Editing a minibinder against an Acidilobus class II aldolase

The binder covered a mostly loop-built surface of the Aldolase class II protein from Acidilobus: the N-terminus, a short acidic helix and neighboring loops with hydrophobic side chains and exposed backbone. Structures, and whether an edit raised, lowered or preserved binding, were computed rather than measured.

Target: MRLNEEVMEVVADVMRLLYQRGLVQVKGGNVSVIDRSSGLVYITPTGVPRHQLKADDIAVMTLDGNVIVGTPSSEFRMHLGIYSSIPSAVSVVHAHPPKVIALYELGSKLDLSITTEAKARVNCVSEVPYVKPGTPELAAAVSDALKQCQAAALRGHGIVAYSSRDVYEALDIVEALSDLAEVQLYINLMRR

Starting binder, 63 residues: MVPIEEIKEASKRRIRRAYKKLLEENGGKPFTIEEFKAYLKKKFIPAQGLTFEEFEEFFKELQ

Predicted starting complex, target first:
């Protein structure tokens, strides 16, 4: 089996796009793609600024947790848990959109009926109560939530989505849900 | 299994990039292997697939 440089480039590209869209801080968020033919997970590294992430910065690990190259994101357990529990998943995007966090802290939730873009991309969004980042407990809670819906809002933390097609679809979901949260917050302000 | 030579090649590309960056940050002035190792640790850049001897030889080649 061989390292897939094309997948590394795609993971880096999506991570840069997340930063450019204001969905992560400079060292925040994480993206992965699995190649199930090799069993290799290509995941964003820990501690590398996202705005200039390159293919050669991408970490590679096995589904059972062995690191092959690089230093994986501190959230690697969440990504591996998703791939282990959802066989159709081939990509995961995790971001920290403030508008989604704010919406759920207000006691609201994403209402997919409001925007065409959100309605077109997902049927539902699960909610995960706050769990400490980087822990097996968060990974388990997220895996359970994503068995129900293709995306989950993580209270106090952000949002995670998977795709069975490609990582740009997972990115599309996260962008659409972040935009939806913003629309909902404006509606809330206008009704006051 | 990923061949060991492919892992070494990937690590060397990442280490070479880090060497160039540290040299630029150092105003073009040389640094010790110990300073470089500390830099790699700070940047989370491991030398997977390389023995200590192979890393030392590679550092010499970069100079």

The binder's N-terminus and first helix lay across target Leu3, Ile68, Val69, Asp56 and Asp57, while its loop from Phe44 to Gln48 followed target Val69 to Thr71. Each candidate was made from, and compared with, the best design so far.

The first candidate changed loop isoleucine 45 to valine and was predicted to strengthen binding. Neither side chain made steady target contact, so any effect was probably indirect. Binder Gln48 gained packing on target Ile68, while binder Arg17 lost target Lys54. The edit was kept.

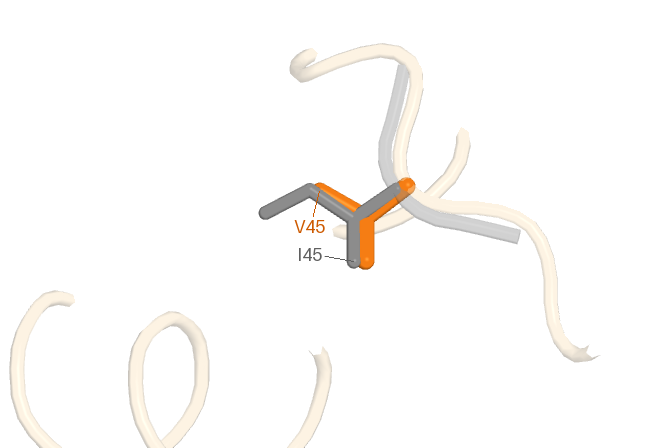
Isoleucine 45 to valine, with no target residue close enough to draw; close-ups show old side chains gray, new ones orange and target residues blue. Each close-up shows one of several predicted models, with close polar atoms joined by dashes; the description keeps to bonds found in a majority of the models.

Changing methionine 1 to lysine, glutamate 6 to phenylalanine and arginine 14 to phenylalanine was expected to hurt badly, and left no reliable binding arrangement. In the first helix, Glu6 had hydrogen-bonded to target Leu3's backbone, and Arg14 to those of Asp56 and Ile58. Phenylalanine side chains cannot form such bonds, a plausible cause.

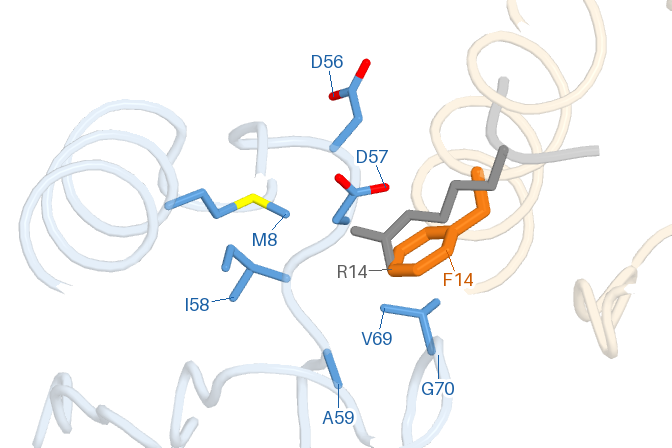
Arginine 14 to phenylalanine, near target Asp56, Ile58 and Val69.

Methionine 1 to glycine, arginine 14 to glutamine and phenylalanine 44 to histidine were together predicted to weaken binding. Gln14 kept the backbone hydrogen bonds but lost packing on target Asp56 and Val69. His44 held target Thr46 and Thr71 but lost Gly47, and position 1 still only grazed the target. No single edit could be blamed.

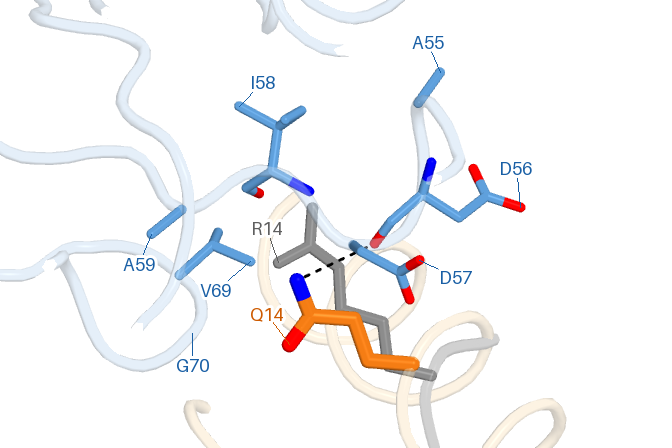
Arginine 14 to glutamine, near target Asp56, Ile58 and Val69.

Valine 2 to methionine, proline 3 to lysine and arginine 17 to lysine were predicted to be strongly deleterious. The binder could not be placed with confidence. Val2 had packed on target Leu3 and Ile68, and Arg17 had formed a salt bridge with Asp57. Lysine preserved that charge, so side-chain shape or the altered N-terminus may have mattered.

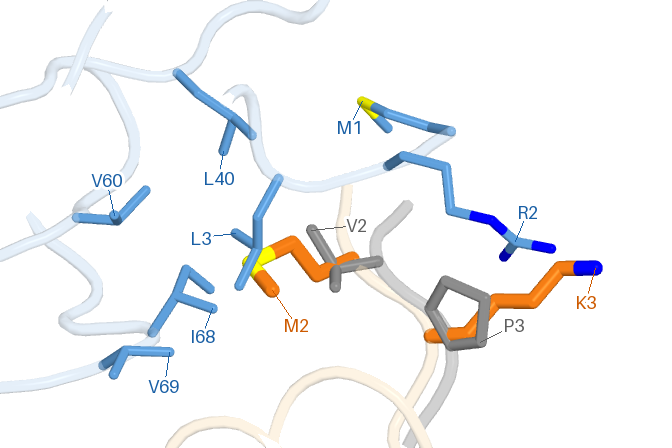
Valine 2 to methionine and proline 3 to lysine, laid onto the earlier pose near target Leu3, Leu40 and Ile68.

Proline 3 to tyrosine, glutamate 6 to aspartate and isoleucine 7 to phenylalanine were predicted to destabilize the complex severely. No dependable placement emerged. The shorter aspartate may have fallen short of target Leu3's backbone, or phenylalanine may have crowded target Ile68, where Ile7 had rested.

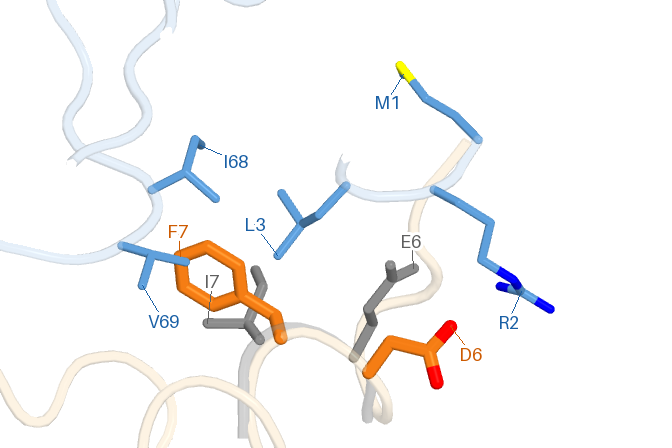
Isoleucine 7 to phenylalanine and glutamate 6 to aspartate, overlaid on the earlier pose near target Leu3 and Ile68.

The next candidate changed isoleucine 4 to leucine, arginine 14 to glutamine and glutamine 48 to asparagine, and was predicted to be beneficial. Position 4 made no steady contact. Gln14's amide preserved the hydrogen bonds to target Asp56 and Ile58, despite losing packing. Asn48 retained target Val69 and its bond to Gly70's backbone but gave up Ile68. Binder Arg13 and Arg17 gained packing on target Asp56 and Lys54, respectively, while Val2 lost Ile68 and Phe44 lost Gly47. These mixed changes did not explain the gain. All three edits were carried forward.

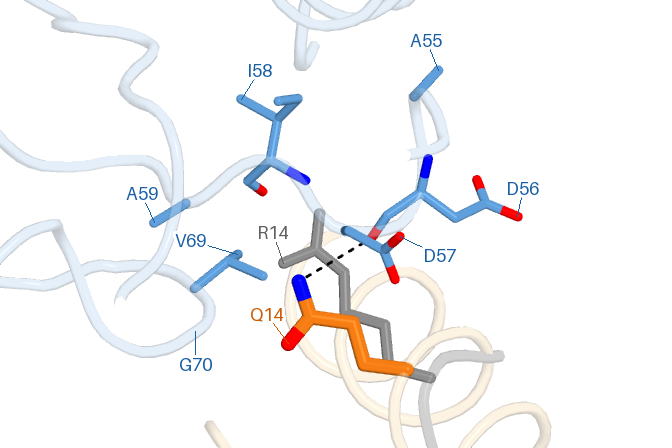
Arginine 14 to glutamine, beside target Asp56, Asp57 and Ile58.

Methionine 1 to glutamine, valine 2 to alanine and serine 11 to alanine were expected to hurt greatly, leaving the binder's position uncertain. Positions 1 and 11 had been marginal contacts, but Val2 had leaned on target Leu3. Alanine may have been too small for that hydrophobic contact.

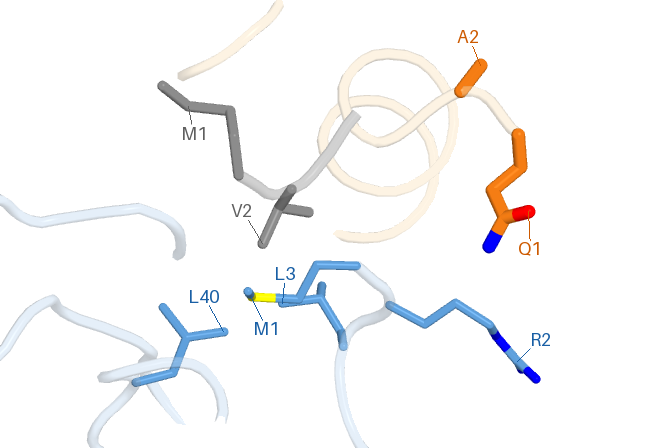
Valine 2 to alanine and methionine 1 to glutamine, superposed on the earlier pose near target Leu3 and Leu40.

On its own, methionine 1 to phenylalanine was predicted to weaken binding sharply. Both side chains merely brushed the target's Met1, so the contacts offered no explanation.

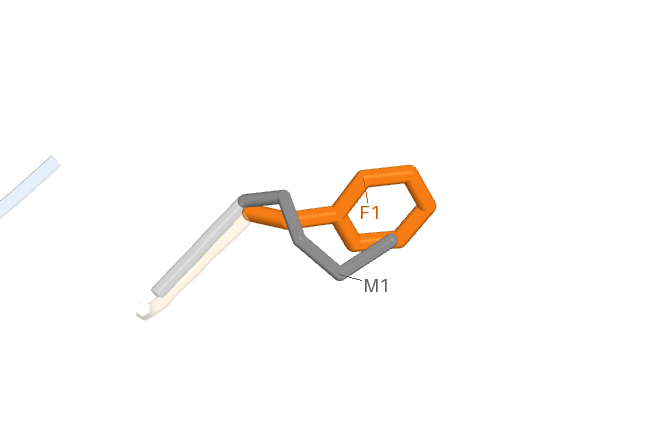
Methionine 1 to phenylalanine, with no target residue close enough to draw.

Methionine 1 to glycine, lysine 21 to arginine and lysine 43 to asparagine were predicted to stabilize the complex. In the first helix, Lys21 had only skimmed target Gln52, whereas Arg21 packed on Val48 and formed a salt bridge with Asp57. Arginine's reach and broad charged tip plausibly suited that site, though the edit was not isolated. Gly1 stayed peripheral, and Asn43, in the second helix, now brushed target Lys27, Thr46 and Gly47. Binder Gln14 traded its hydrogen bond to target Asp56 for packing on Asp57 and Val69, and binder Arg17 gained packing on Asp56. This became the best design so far.

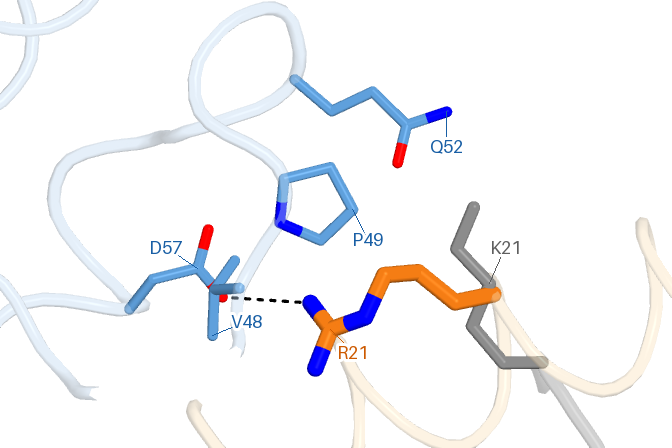
Lysine 21 to arginine, near target Val48, Gln52 and Asp57.

Phenylalanine 58 to tyrosine, in the third helix, was predicted to be neutral. Neither ring steadily touched the target. A salt bridge appeared between binder Arg16 and target Asp56 without evident benefit, and the edit was not kept.

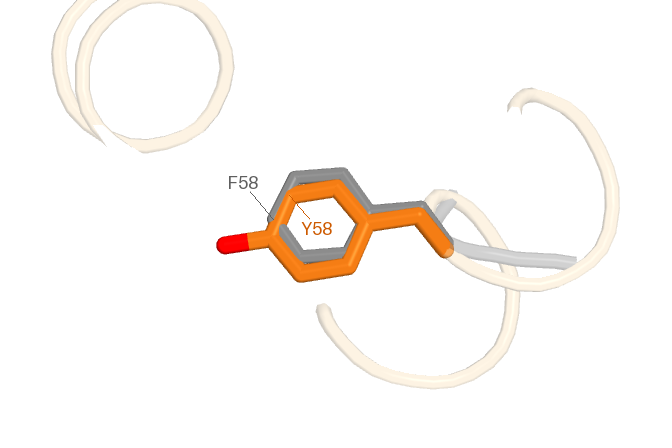
Phenylalanine 58 to tyrosine, with no target residue within drawing range.

A large loss of binding was predicted for serine 11 to glycine, arginine 17 to glutamine and asparagine 48 to glutamine. The modelled complex was unreliable. Arg17 had bonded to target Gln52's backbone, packed along Lys54, Asp56 and Asp57, and paired its charge with Asp57, which neutral glutamine could not do. Glycine may also have loosened the helix, whereas Gln48 had been tolerated earlier.

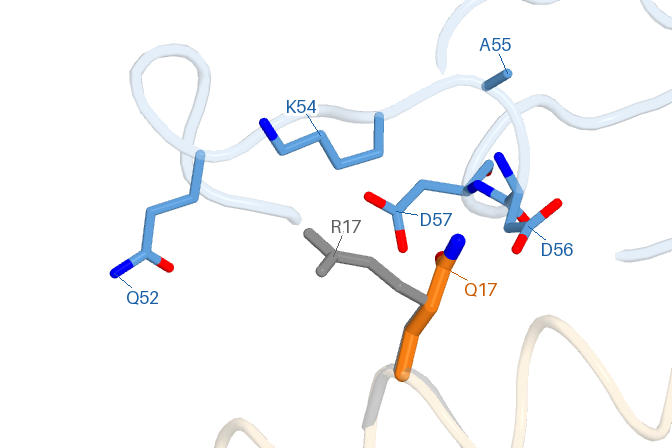
Arginine 17 to glutamine, laid onto the earlier pose near target Gln52, Lys54 and Asp57.

Glutamate 56 to lysine was expected to hurt. This third-helix position made no steady target contact with either charge, leaving the loss unexplained.

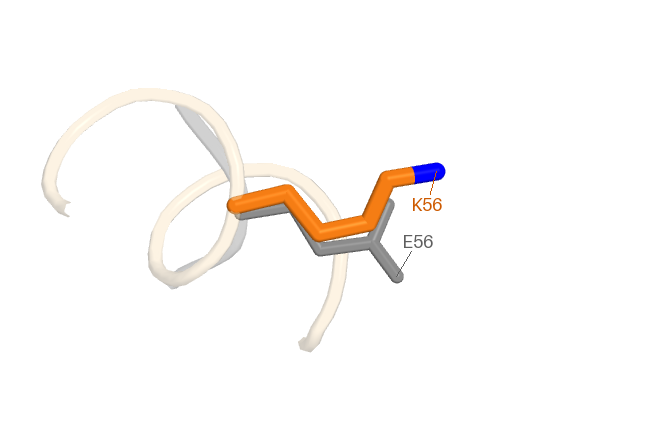
Glutamate 56 to lysine, with no target residue near enough to show.

Glutamate 9 to arginine, tyrosine 19 to phenylalanine and arginine 21 to methionine were predicted to be highly deleterious. No trustworthy arrangement was found. Of these first-helix residues, only Arg21 had steadily touched the target, so removing its salt bridge with Asp57 was a likely contributor.

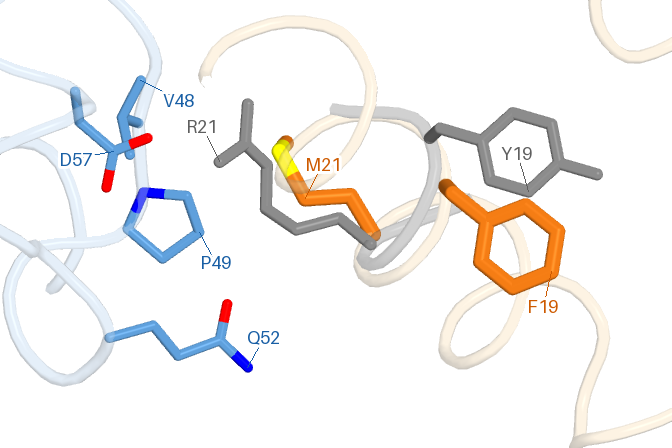
Arginine 21 to methionine and tyrosine 19 to phenylalanine, overlaid on the earlier pose near target Val48 and Asp57.

Glutamate 57 to alanine was expected to make little difference, consistent with a third-helix position lacking steady target contact before and after. It was not adopted.

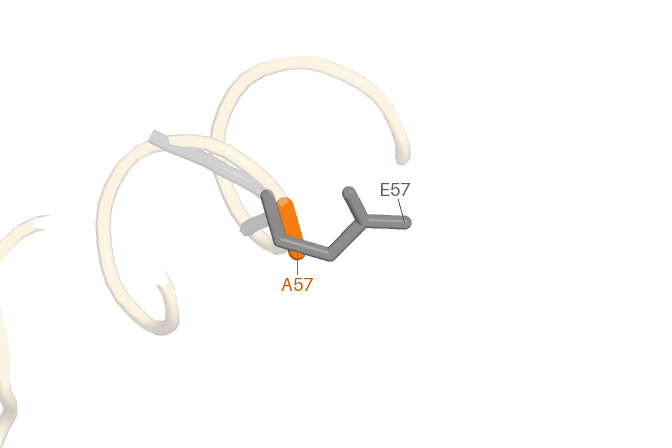
Glutamate 57 to alanine, with no target residue close enough to draw.

Proline 3 to leucine, glutamate 6 to threonine and phenylalanine 44 to tyrosine were predicted to destabilize the complex greatly. Its geometry became uncertain. Threonine may have been too short to replace Glu6 against target Arg2 and Leu3, or tyrosine's hydroxyl may have fitted poorly beside target Thr46 and Thr71.

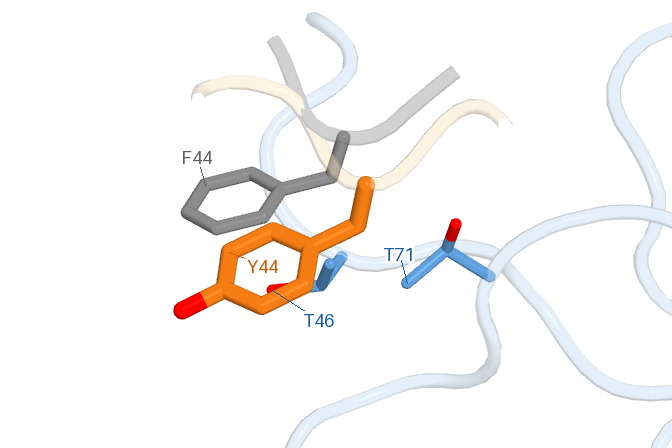
Phenylalanine 44 to tyrosine, beside target Thr46 and Thr71.

Glutamate 6 to methionine, isoleucine 7 to leucine and arginine 13 to valine were expected to hurt severely, and no convincing placement remained. Hydrophobic replacements could reproduce neither Glu6's bond to target Leu3 nor Arg13's salt bridges with target Glu5 and Asp56, which probably contributed.

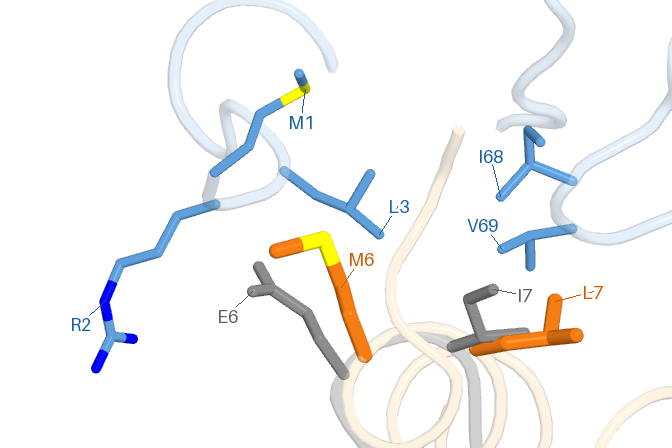
Glutamate 6 to methionine and isoleucine 7 to leucine, superposed on the earlier pose near target Leu3 and Ile68.

The best design overall carried Gly1, Leu4, Gln14, Arg21, Asn43, Val45 and Asn48. It was predicted to bind far more strongly than the start, with a confidently modelled interface.

Final binder: GVPLEEIKEASKRQIRRAYKRLLEENGGKPFTIEEFKAYLKKNFVPANGLTFEEFEEFFKELQ

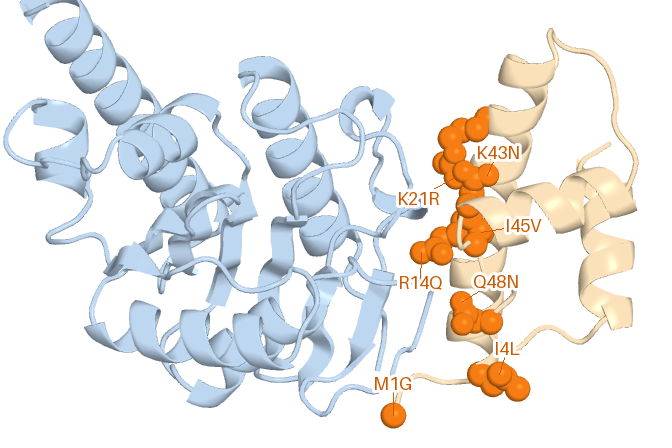
The final complex, target pale blue and binder pale orange, with side chains that differ from the start as orange spheres.

The predictions favored arginines at binder positions 13, 17 and 21, facing the target's acidic Glu5, Asp56 and Asp57. They favored polar side chains able to reach exposed target backbone: Glu6 to Leu3, Gln14 to Ile58 and Asn48 to Gly70. Compact hydrophobic Val2, Ile7 and Ala10 covered target Leu3, Leu40, Ile68 and Val69, while the binder's Phe44 and Pro46 lay against target Thr46, Gly70 and Thr71.

The predictions argued against phenylalanine at position 1 and lysine at 56. Every candidate that replaced Val2, Pro3, Glu6, Ile7, Arg13, Arg17, Arg21 or Phe44 also fared worse, although those edits came in groups, so their individual importance remained an inference.